# Engineering a nanobody against a winged helix-turn-helix regulator

The target was a winged helix-turn-helix transcriptional regulator from *Bosea*, or possibly one domain of it.

Target sequence: MKTEDMLIGALLRVPAQAIQRRLIKELNAAGFDELRLPHMAVLQFPGPDKVRPGTLAERAGVSKQAINQLLRSLEGFGYIVRSDVQGEGGARLIHFTERGHAAFSKMVDVLRDIEREWSTELGPERFAQLKALLFLVWDSPLAR

Starting nanobody: EVQLVESGGGLVQAGGSLRLSCVASGIDISNNLVAWYRQPPGNERDWVATIYKEKTFYADSVKGRFTVSRDNAKNTLYLQMNSLEPEDTATYYCWDDETDIWGQGTLVTVSS

Backbone model:
């Protein structure tokens, strides 16, 4: 398989999916065994803490109905609560519980491990270049 | 047709007990995340309790007073409510995560 036979969408999607599968596997192994791939729409960086459901839906690129279903699941597992006080726009804000903070912290640790593994496999210079290029796209109109 | 049907609501005095049932049809809820929610008059639906496999989870306001359970042979979710308080007055709903389907609700009124 040659690089010119691949389009950028697939080159981004496959590694991103591998990272998400690894995150769920490690979270389950750490005692957060209720978590599944769809929950990553809510839990992915920077996380749901002190965020409105509408903002989470926009961030994840899904409907408000879809994000609210995921939020109910995470609430039911004890990872989040909704505030008693409505936030901007009248919606209750999402807050991590202590268990939610623990799961998110574990997720960040696993992400750091993944980056070390990629740096080892690609070489530190190439990995740093990859991150820098991805950040330029992320911090640009191309990601909007 | 997939349905969730709650029953067991009613009028009860403070300190009393009720057991709610949610019978599922058209879907097997044995391994699903299923939950109880309640909607107090004039308010939003609030989470009460969840059962998933062997695990149960409770809102702080009901811990120690409410118990969620499941009878897989009857495809039925239960909520045992003890030491009821007037603040527990609400319409109680069951919810299935896989289908995102709600029941029609059963009213619980707790009087002093």
């Amino acid at each position: 398989m040659k690089t010119e036979d691949m389009l950028i969408g697939a080159l981004l999607r496959v590694p991103a999916q591998a990272i998400q599968r690894r995150l769920i596997k490690e979270l389950n192994a750490a005692g957060f065994d209720e978590l599944r791939l769809p929950h990553m729409a809510v839990l992915q960086f920077p996380g749901p803490d002190k965020v409105r459901p509408g903002t989470l839906a926009e961030r994840a690129g899904v409907s408000k109905q879809a994000i609210n279903q995921l939020l109910r699941s995470l609430e039911g597992f004890g990872y989040i609560v909704r505030s008693d006080v409505q936030g901007e726009g009248g919606a209750r804000l999402i807050h991590f519980t202590e268990r939610g903070h623990a799961a998110f912290s574990k997720m960040v640790d696993v992400l750091r491990d993944i980056e070390r593994e990629w740096s080892t496999e690609l070489g530190p210079e190439r990995f740093a270049q990859l991150k820098a290029l991805l950040f330029l796209v992320w911090d640009s109109p191309l990601a909007r | 047709e997939v349905q969730l049907v709650e029953s067991g609501g009613g009028l009860v005095q403070a300190g009393g007990s009720l057991r709610l049932s949610c019978v599922a049809s058209g879907i097997d809820i044995s391994n699903n995340l299923v939950a109880w929610y309640r909607q107090p008059p004039g308010n939003e639906r609030d989470w009460v309790a969840t059962i998933y496999k062997e695990k149960t989870f409770y809102a702080d306001s009901v811990k120690g007073r409410f118990t969620v359970s499941r009878d897989n042979a009857k495809n039925t979710l239960y909520l045992q409510m003890n030491s009821l308080e007037p603040e527990d007055t609400a319409t109680y709903y069951c919810w299935d995560d896989e289908t995102d389907i709600w029941g029609q609700g059963t009213l619980v009124t707790v009087s002093s």

The site centred on a helical surface bearing Gln69, Arg72, Ser73, Glu75, Gly76 and Phe77, with the loop residues Asp33, Glu34, Arg36 and Arg92 nearby. The binder, a 112-residue nanobody, met it with both its complementarity-determining regions (CDRs) and its framework. Residues are numbered sequentially along each chain, not by an antibody scheme.

Nothing was measured: every structure and binding effect was a computational prediction. Each mutant was built on the best binder so far, called the working design, and compared with it. All mutations were in the binder.

## 1. D97M

The first mutation put methionine in place of CDR3 Asp97, whose backbone hydrogen-bonded to target Gln69. The prediction was that D97M probably left the binder binding much less tightly, and it was discarded. The complex could not be modelled reliably. A backbone bond does not require a particular side chain, so the original contact did not explain the loss.

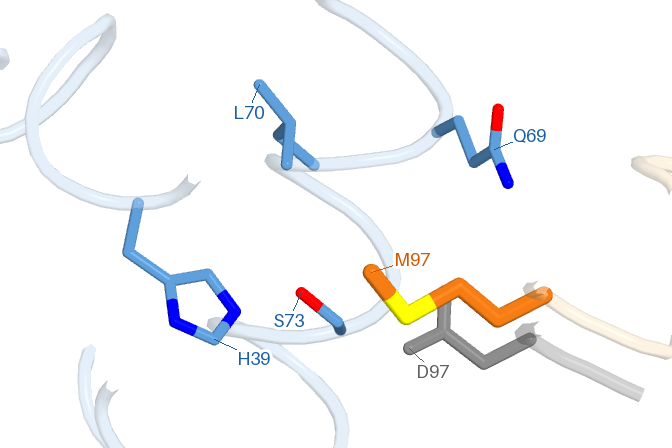
D97M near target Gln69, Leu70 and Ser73, with the old side chain gray, the new one orange and target residues blue. The close-ups each come from a single predicted structure, whose polar contacts are dashed; only those that persist from model to model count as bonds in the text.

## 2. L33F

In CDR1, Leu33 packed against target Ser73 and Phe77. The computed binding call for L33F was a loss, so leucine stayed. The mutant's position on the target was uncertain. A rigid aromatic ring may have been hard to accommodate so close to the helix.

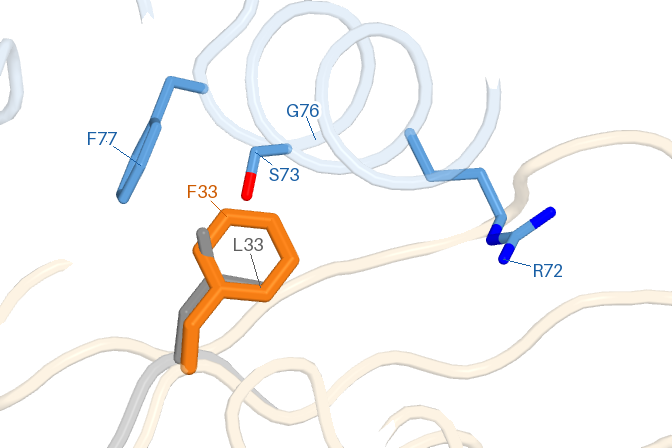
L33F beside target Ser73, Gly76 and Phe77.

## 3. Y52Q, K55N and W95Y

CDR2 Tyr52 lay against target Glu34 and Phe77 and hydrogen-bonded to Arg36. Its neighbour Lys55 formed salt bridges with target Asp33 and Glu34, while sitting near the like-charged Arg99. CDR3 Trp95 rested on target Arg72.

Bearing all three substitutions, the binder was predicted to bind far less strongly and was set aside. No dependable complex emerged. The mutations removed one ring, shrank another and neutralized a charge, and any of these could have contributed.

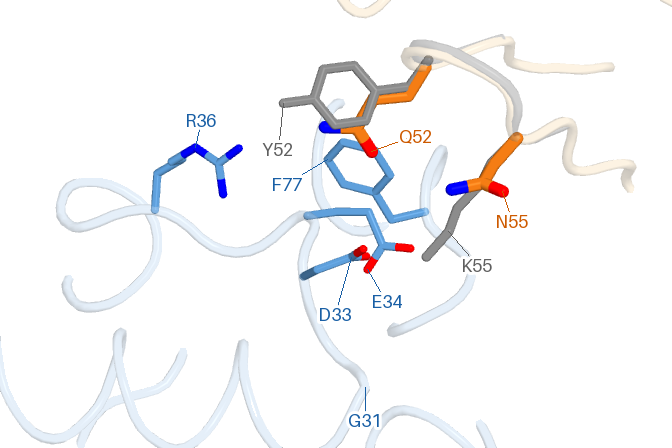
Y52Q and K55N laid onto the earlier pose, near target Asp33, Glu34, Arg36 and Phe77.

## 4. F57W

Phe57 in CDR2 covered target Gly76 and Phe77. The F57W variant was predicted to lose much of its affinity and was not kept. Its binding mode was unresolved. Because glycine lets a partner approach the helix backbone closely, there may have been little room for tryptophan's double ring.

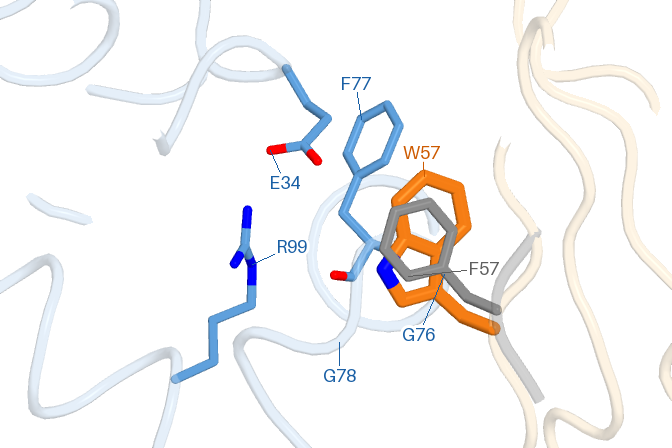
F57W near target Glu34, Gly76 and Phe77.

## 5. F57L

The same phenylalanine, over target Gly76 and Phe77, was next changed to leucine. Toward the target, F57L was computed to be a better binder, and it became the working design.

Leu57 packed on target Phe77 alone. Elsewhere, binder Leu33 moved from target Ser73 to Gly76, binder Asp97 settled against Ser73, and binder Lys53 no longer sat close to the like-charged target Arg36. The gain may have come from this resettling and the relief of repulsion, since position 57 itself made no new contact.

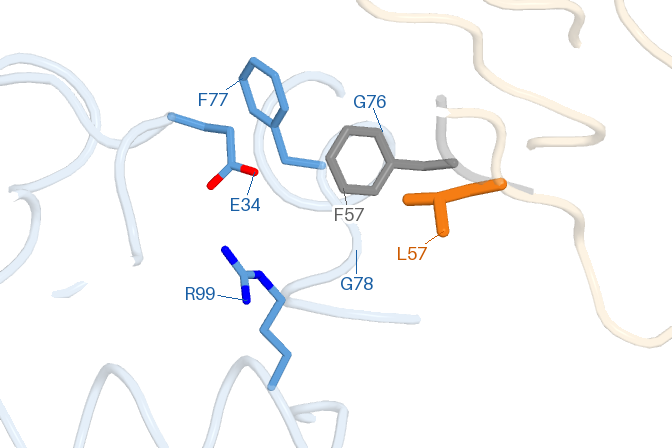
F57L near target Glu34, Gly76 and Phe77.

## 6. T50D, Y52L and L57I

All three positions lay in CDR2. Thr50 packed on target Gly76 and hydrogen-bonded to its backbone, Tyr52 lay against target Glu34 and Phe77, and Leu57 also touched Phe77.

Together the mutations were expected to lower affinity sharply, and they were dropped. The model gave no trustworthy placement. Aspartate would be a poor substitute for a hydroxyl donating a bond to a backbone carbonyl, but its effect could not be separated from the other two changes.

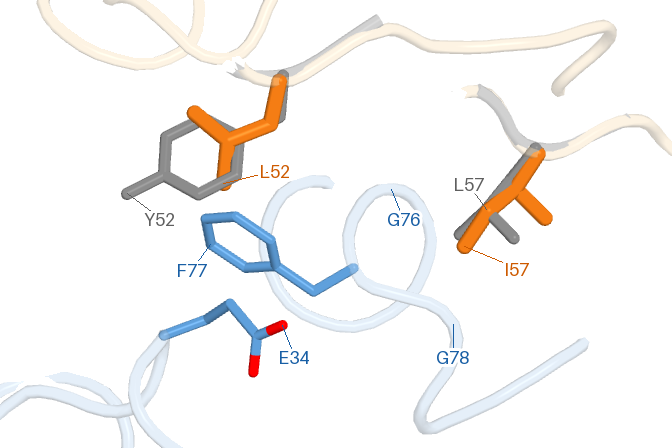
L57I and Y52L laid onto the earlier pose, near target Glu34, Gly76 and Phe77.

## 7. L33V, L57D and D100L

Binder Leu33 contacted target Gly76 and Phe77, and Leu57 shared Phe77. CDR3 Asp100 packed on target Gln69 and formed a salt bridge with Arg72.

By the prediction, this set probably left the binder holding the target far less tightly, so it was rejected. No convincing complex was found. Shortening a packing side chain, placing a charge beside Phe77 and removing a salt bridge were all plausible costs.

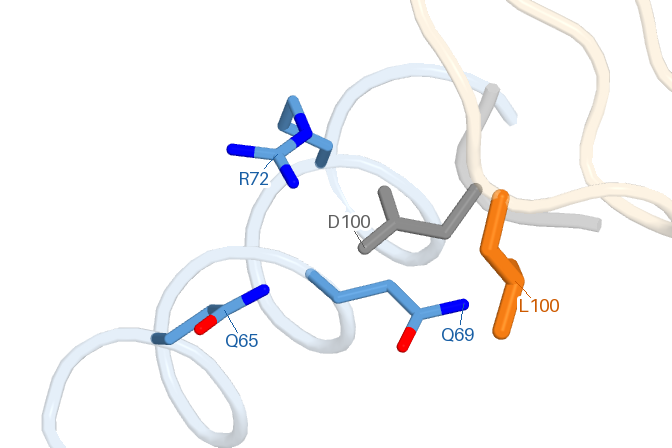
D100L laid onto the earlier pose, near target Gln65, Gln69 and Arg72.

## 8. W95Q

Binder Trp95 packed on target Arg72, as did framework Tyr37 and Trp102. The predicted call for W95Q was a large loss, and tryptophan was retained. The mutant could not be placed with confidence. A broad aromatic face suits arginine's flat, charged end, and a glutamine amide was probably too small a replacement.

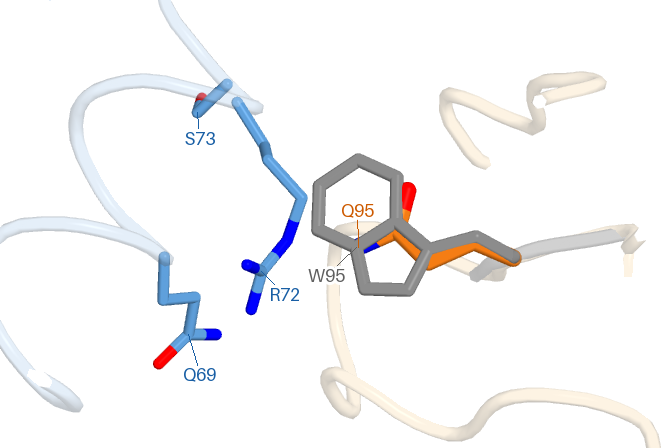
W95Q laid onto the earlier pose, near target Gln69, Arg72 and Ser73.

## 9. D97M

This mutation was now made with Leu57 present. Here binder Asp97 packed on and hydrogen-bonded to target Ser73, in addition to its backbone bond with Gln69.

Carrying methionine, the binder was again predicted to bind much less strongly, and the mutant was discarded. Its pose was unreliable. Losing the bond to Ser73 may have mattered in this setting, although that would not account for mutant 1.

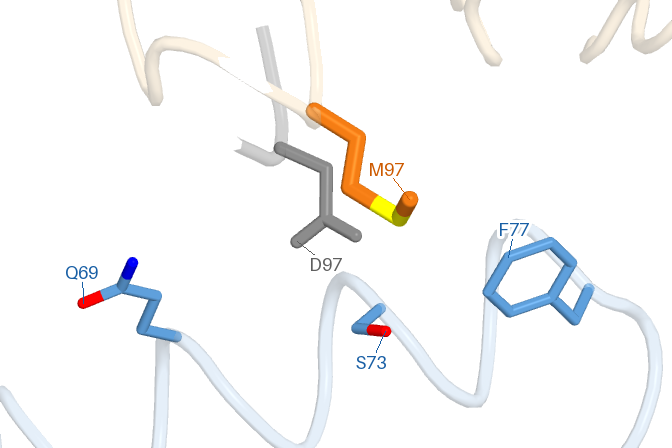
D97M near target Gln69, Ser73 and Phe77.

## 10. N31D, L33Q and K53P

Of these binder residues, only Leu33 touched the target steadily, at Gly76 and Phe77. Asn31 lay in CDR1 and Lys53 in CDR2.

The variant was computed to lose a great deal of affinity and was not carried forward. No clear binding mode appeared, and no single mutation could be blamed. Even residues without contacts can matter: proline restricts the backbone and might have distorted CDR2 next to Tyr52.

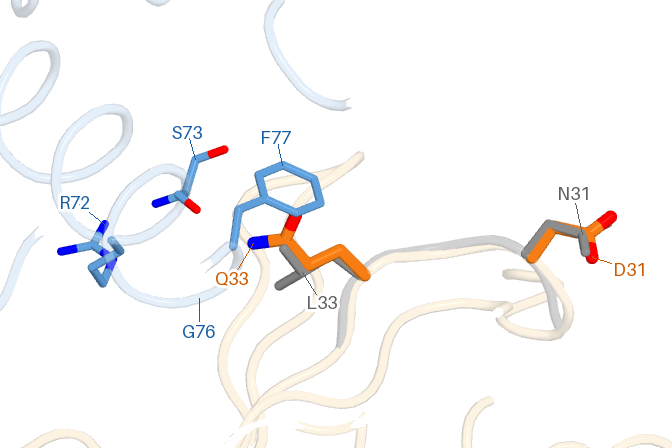
L33Q and N31D laid onto the earlier pose, near target Ser73, Gly76 and Phe77.

## 11. L33Y

Tyrosine was tried in place of binder Leu33, over target Gly76 and Phe77. L33Y was predicted to be a far worse binder than the working design, which stood unchanged. The docking was uncertain. As with phenylalanine, the ring probably crowded the helix, and a hydroxyl did not rescue it.

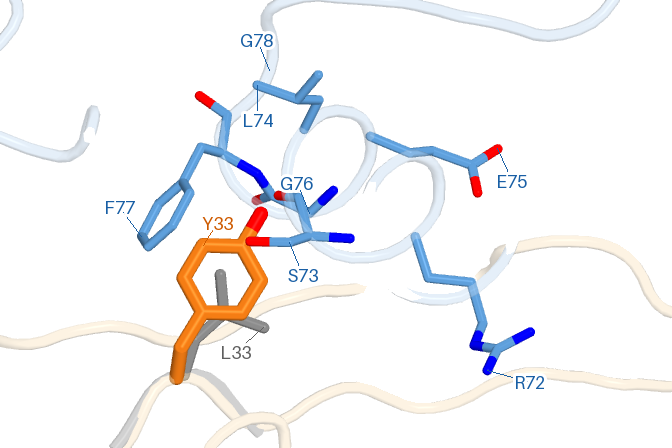
L33Y laid onto the earlier pose, near target Ser73, Gly76 and Phe77.

## 12. Y52R, L57F and D97H

Binder Tyr52 packed on target Glu34 and Phe77, Leu57 on Phe77, and Asp97 bonded to Gln69 and Ser73. The combination was expected to reduce affinity greatly and was abandoned.

The model did not settle on a complex. Phe57 had been tolerated in the starting design, so suspicion fell more on the other mutations. Arginine at 52, for example, might have been repelled by target Arg36.

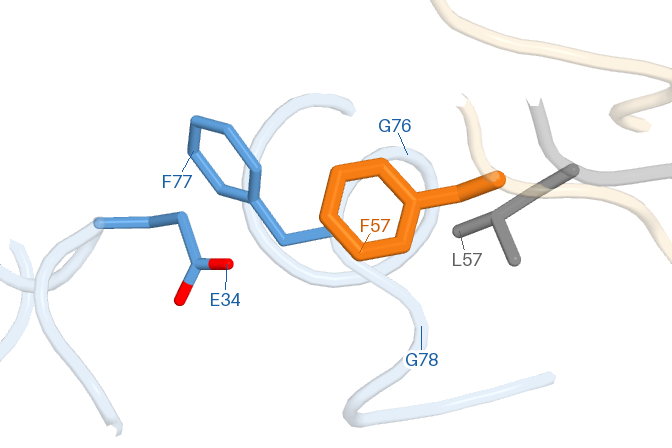
L57F near target Glu34, Gly76 and Phe77.

## 13. L33Q

Binder Leu33, packed on target Gly76 and Phe77, was now changed to glutamine on its own. The prediction was that L33Q probably left the binder binding more tightly, and this mutant became the working design.

Gln33 kept both packing contacts and added a hydrogen bond to the backbone of target Ser73. Its slender chain apparently filled leucine's role while bringing a polar tip to the helix. This result suggested that the loss in mutant 10 had depended on N31D, K53P or both.

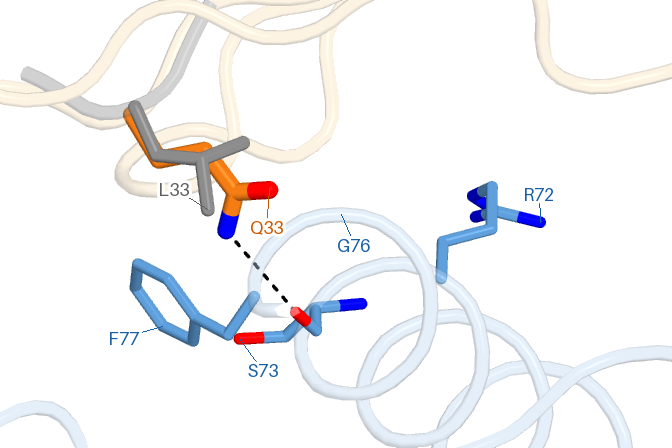
L33Q beside target Ser73, Gly76 and Phe77.

## 14. K55N

Binder Lys55 formed salt bridges with target Asp33 and Glu34 but lay near Arg99. The computed call for K55N was a severe loss, so lysine remained.

Asn55 made no steady contact. The binder shifted on the target, and the salt bridge between framework Glu44 and target Arg92 was also lost. Attraction to the acidic loop apparently outweighed repulsion from Arg99 and helped set the orientation of the whole nanobody.

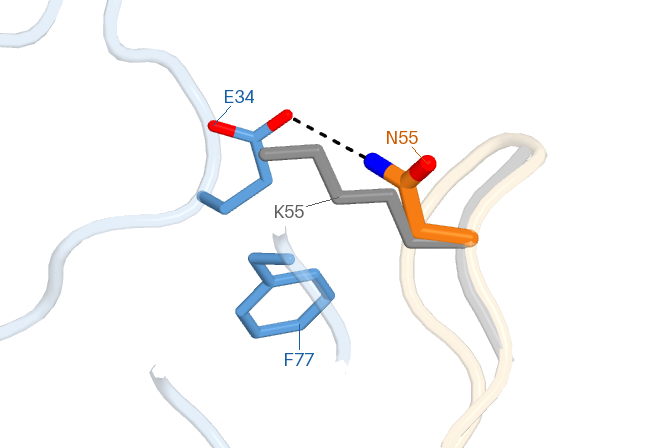
K55N near target Glu34 and Phe77, with the old binder laid onto the new pose.

## 15. Y52K

Binder Tyr52 lay across target Glu34 and Phe77. With lysine substituted, the binder was predicted to bind far more weakly, and the mutation was rejected. No reliable structure resulted. Lysine might have paired with Glu34, but it offered no ring to Phe77 and would have brought positive charge near target Arg36.

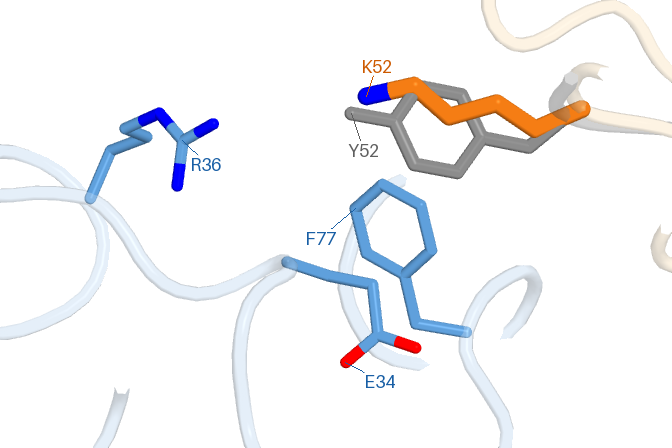
Y52K near target Glu34, Arg36 and Phe77.

## 16. Q33W

Binder Gln33 hydrogen-bonded to the target's Ser73 backbone and packed on Gly76 and Phe77. The Q33W variant was expected to lose much of its affinity, and glutamine was kept. The complex was poorly defined. Tryptophan joined phenylalanine and tyrosine in suggesting that this position had no room for an aromatic ring.

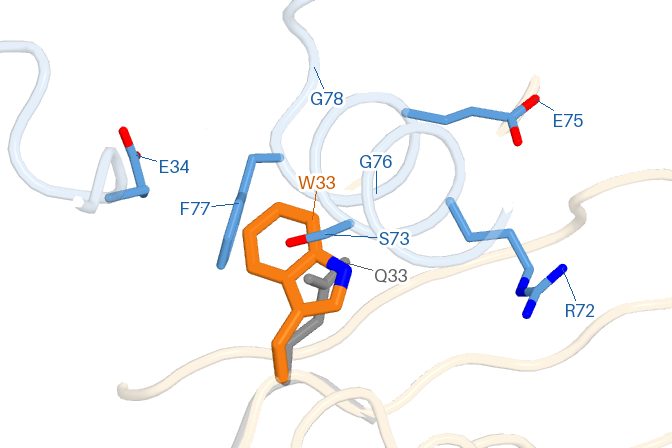
Q33W laid onto the earlier pose, near target Ser73, Gly76 and Phe77.

## 17. D28T, L57Y and D97M

CDR1 Asp28 had no steady target contact, and binder Leu57 by now only grazed target Gly76, Phe77 and Gly78. Binder Asp97 bonded to target Gln69 through its backbone, and both bonded to and packed on Ser73. This variant was predicted to be a better binder, and all three mutations entered the working design.

Thr28 still made no lasting contact. Tyr57 packed on target Glu34, Gly76 and Phe77 and hydrogen-bonded to Glu34. Met97 kept the backbone bond to Gln69 and packed on Gln69 and Ser73.

Neighbouring contacts changed too. Binder Gln33 left Gly76, packed on Ser73 and gained a hydrogen bond to its side chain. Binder Lys55 lost its bridge to Glu34 but also moved away from Arg99, while Lys53 again approached target Arg36.

No one mutation could be credited. Methionine had been predicted to weaken binding twice on its own, so its acceptance probably depended on context. Gln33 may have taken over the bond to Ser73, or Tyr57 may have offset the cost.

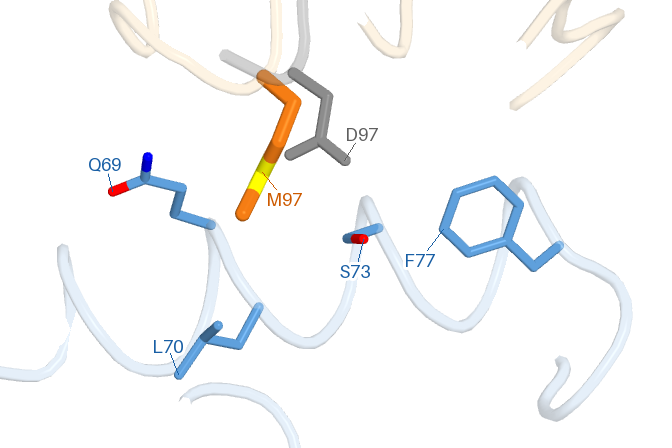
D97M near target Gln69, Leu70, Ser73 and Phe77.

## 18. D100T

Binder Asp100 packed on target Gln69 and formed a salt bridge with Arg72. D100T was expected to lower affinity greatly and was not adopted. Thr100 still packed on Gln69, but the salt bridge was gone, pointing to the negative charge as aspartate's main contribution.

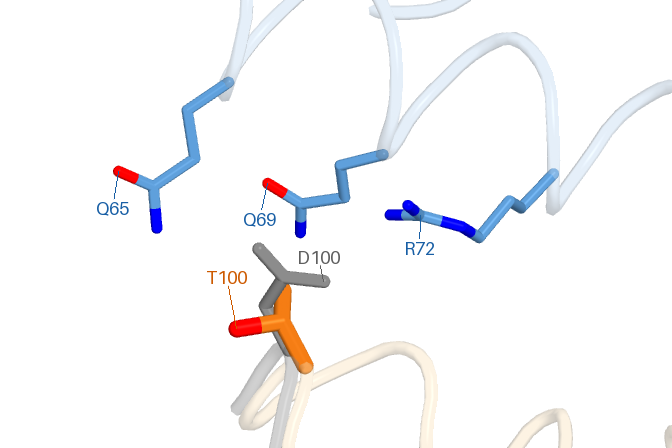
D100T near target Gln65, Gln69 and Arg72.

## What the target wants from a binder

The best design was mutant 17, which differed from the start by D28T, L33Q, F57Y and D97M. It was predicted to bind far better than the starting nanobody, with a confidently modelled interface.

Final sequence: EVQLVESGGGLVQAGGSLRLSCVASGITISNNQVAWYRQPPGNERDWVATIYKEKTYYADSVKGRFTVSRDNAKNTLYLQMNSLEPEDTATYYCWDMETDIWGQGTLVTVSS

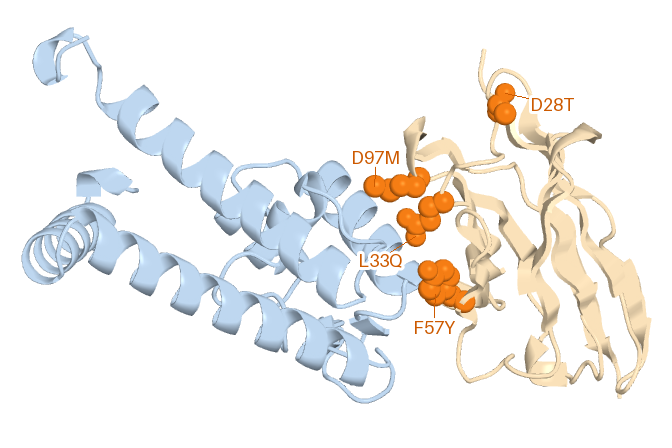
The final complex, with the target pale blue, the binder pale orange and side chains that differ from the start as orange spheres.

The predictions favored surrounding target Arg72 with aromatic faces and a negative charge, supplied by binder Tyr37, Trp95, Trp102 and Asp100. They also favored Lys55 facing the target's acidic loop at Asp33. Replacing Trp95, Asp100 or Lys55 alone with a neutral polar residue caused a large predicted loss.

Around target Ser73, Gly76 and Phe77, the predictions favored close packing combined with hydrogen bonds. Position 33 did best with slender, polar glutamine, and position 52 with its original tyrosine. Position 57 accepted leucine and, in the best combination, a tyrosine that reached target Glu34. Position 97 kept its backbone bond to target Gln69, but took methionine only alongside other changes.

Other contacts were never tested singly. Binder Thr50 bonded to the target's Gly76 backbone, Trp47 packed on Glu75 and Gly76, Tyr37 bonded to Glu75, and Glu44 and Asp46 paired with Arg92.

The predictions argued against aromatic rings at binder position 33, tryptophan at 57, lysine at 52, and removing the charge at 55 or 100.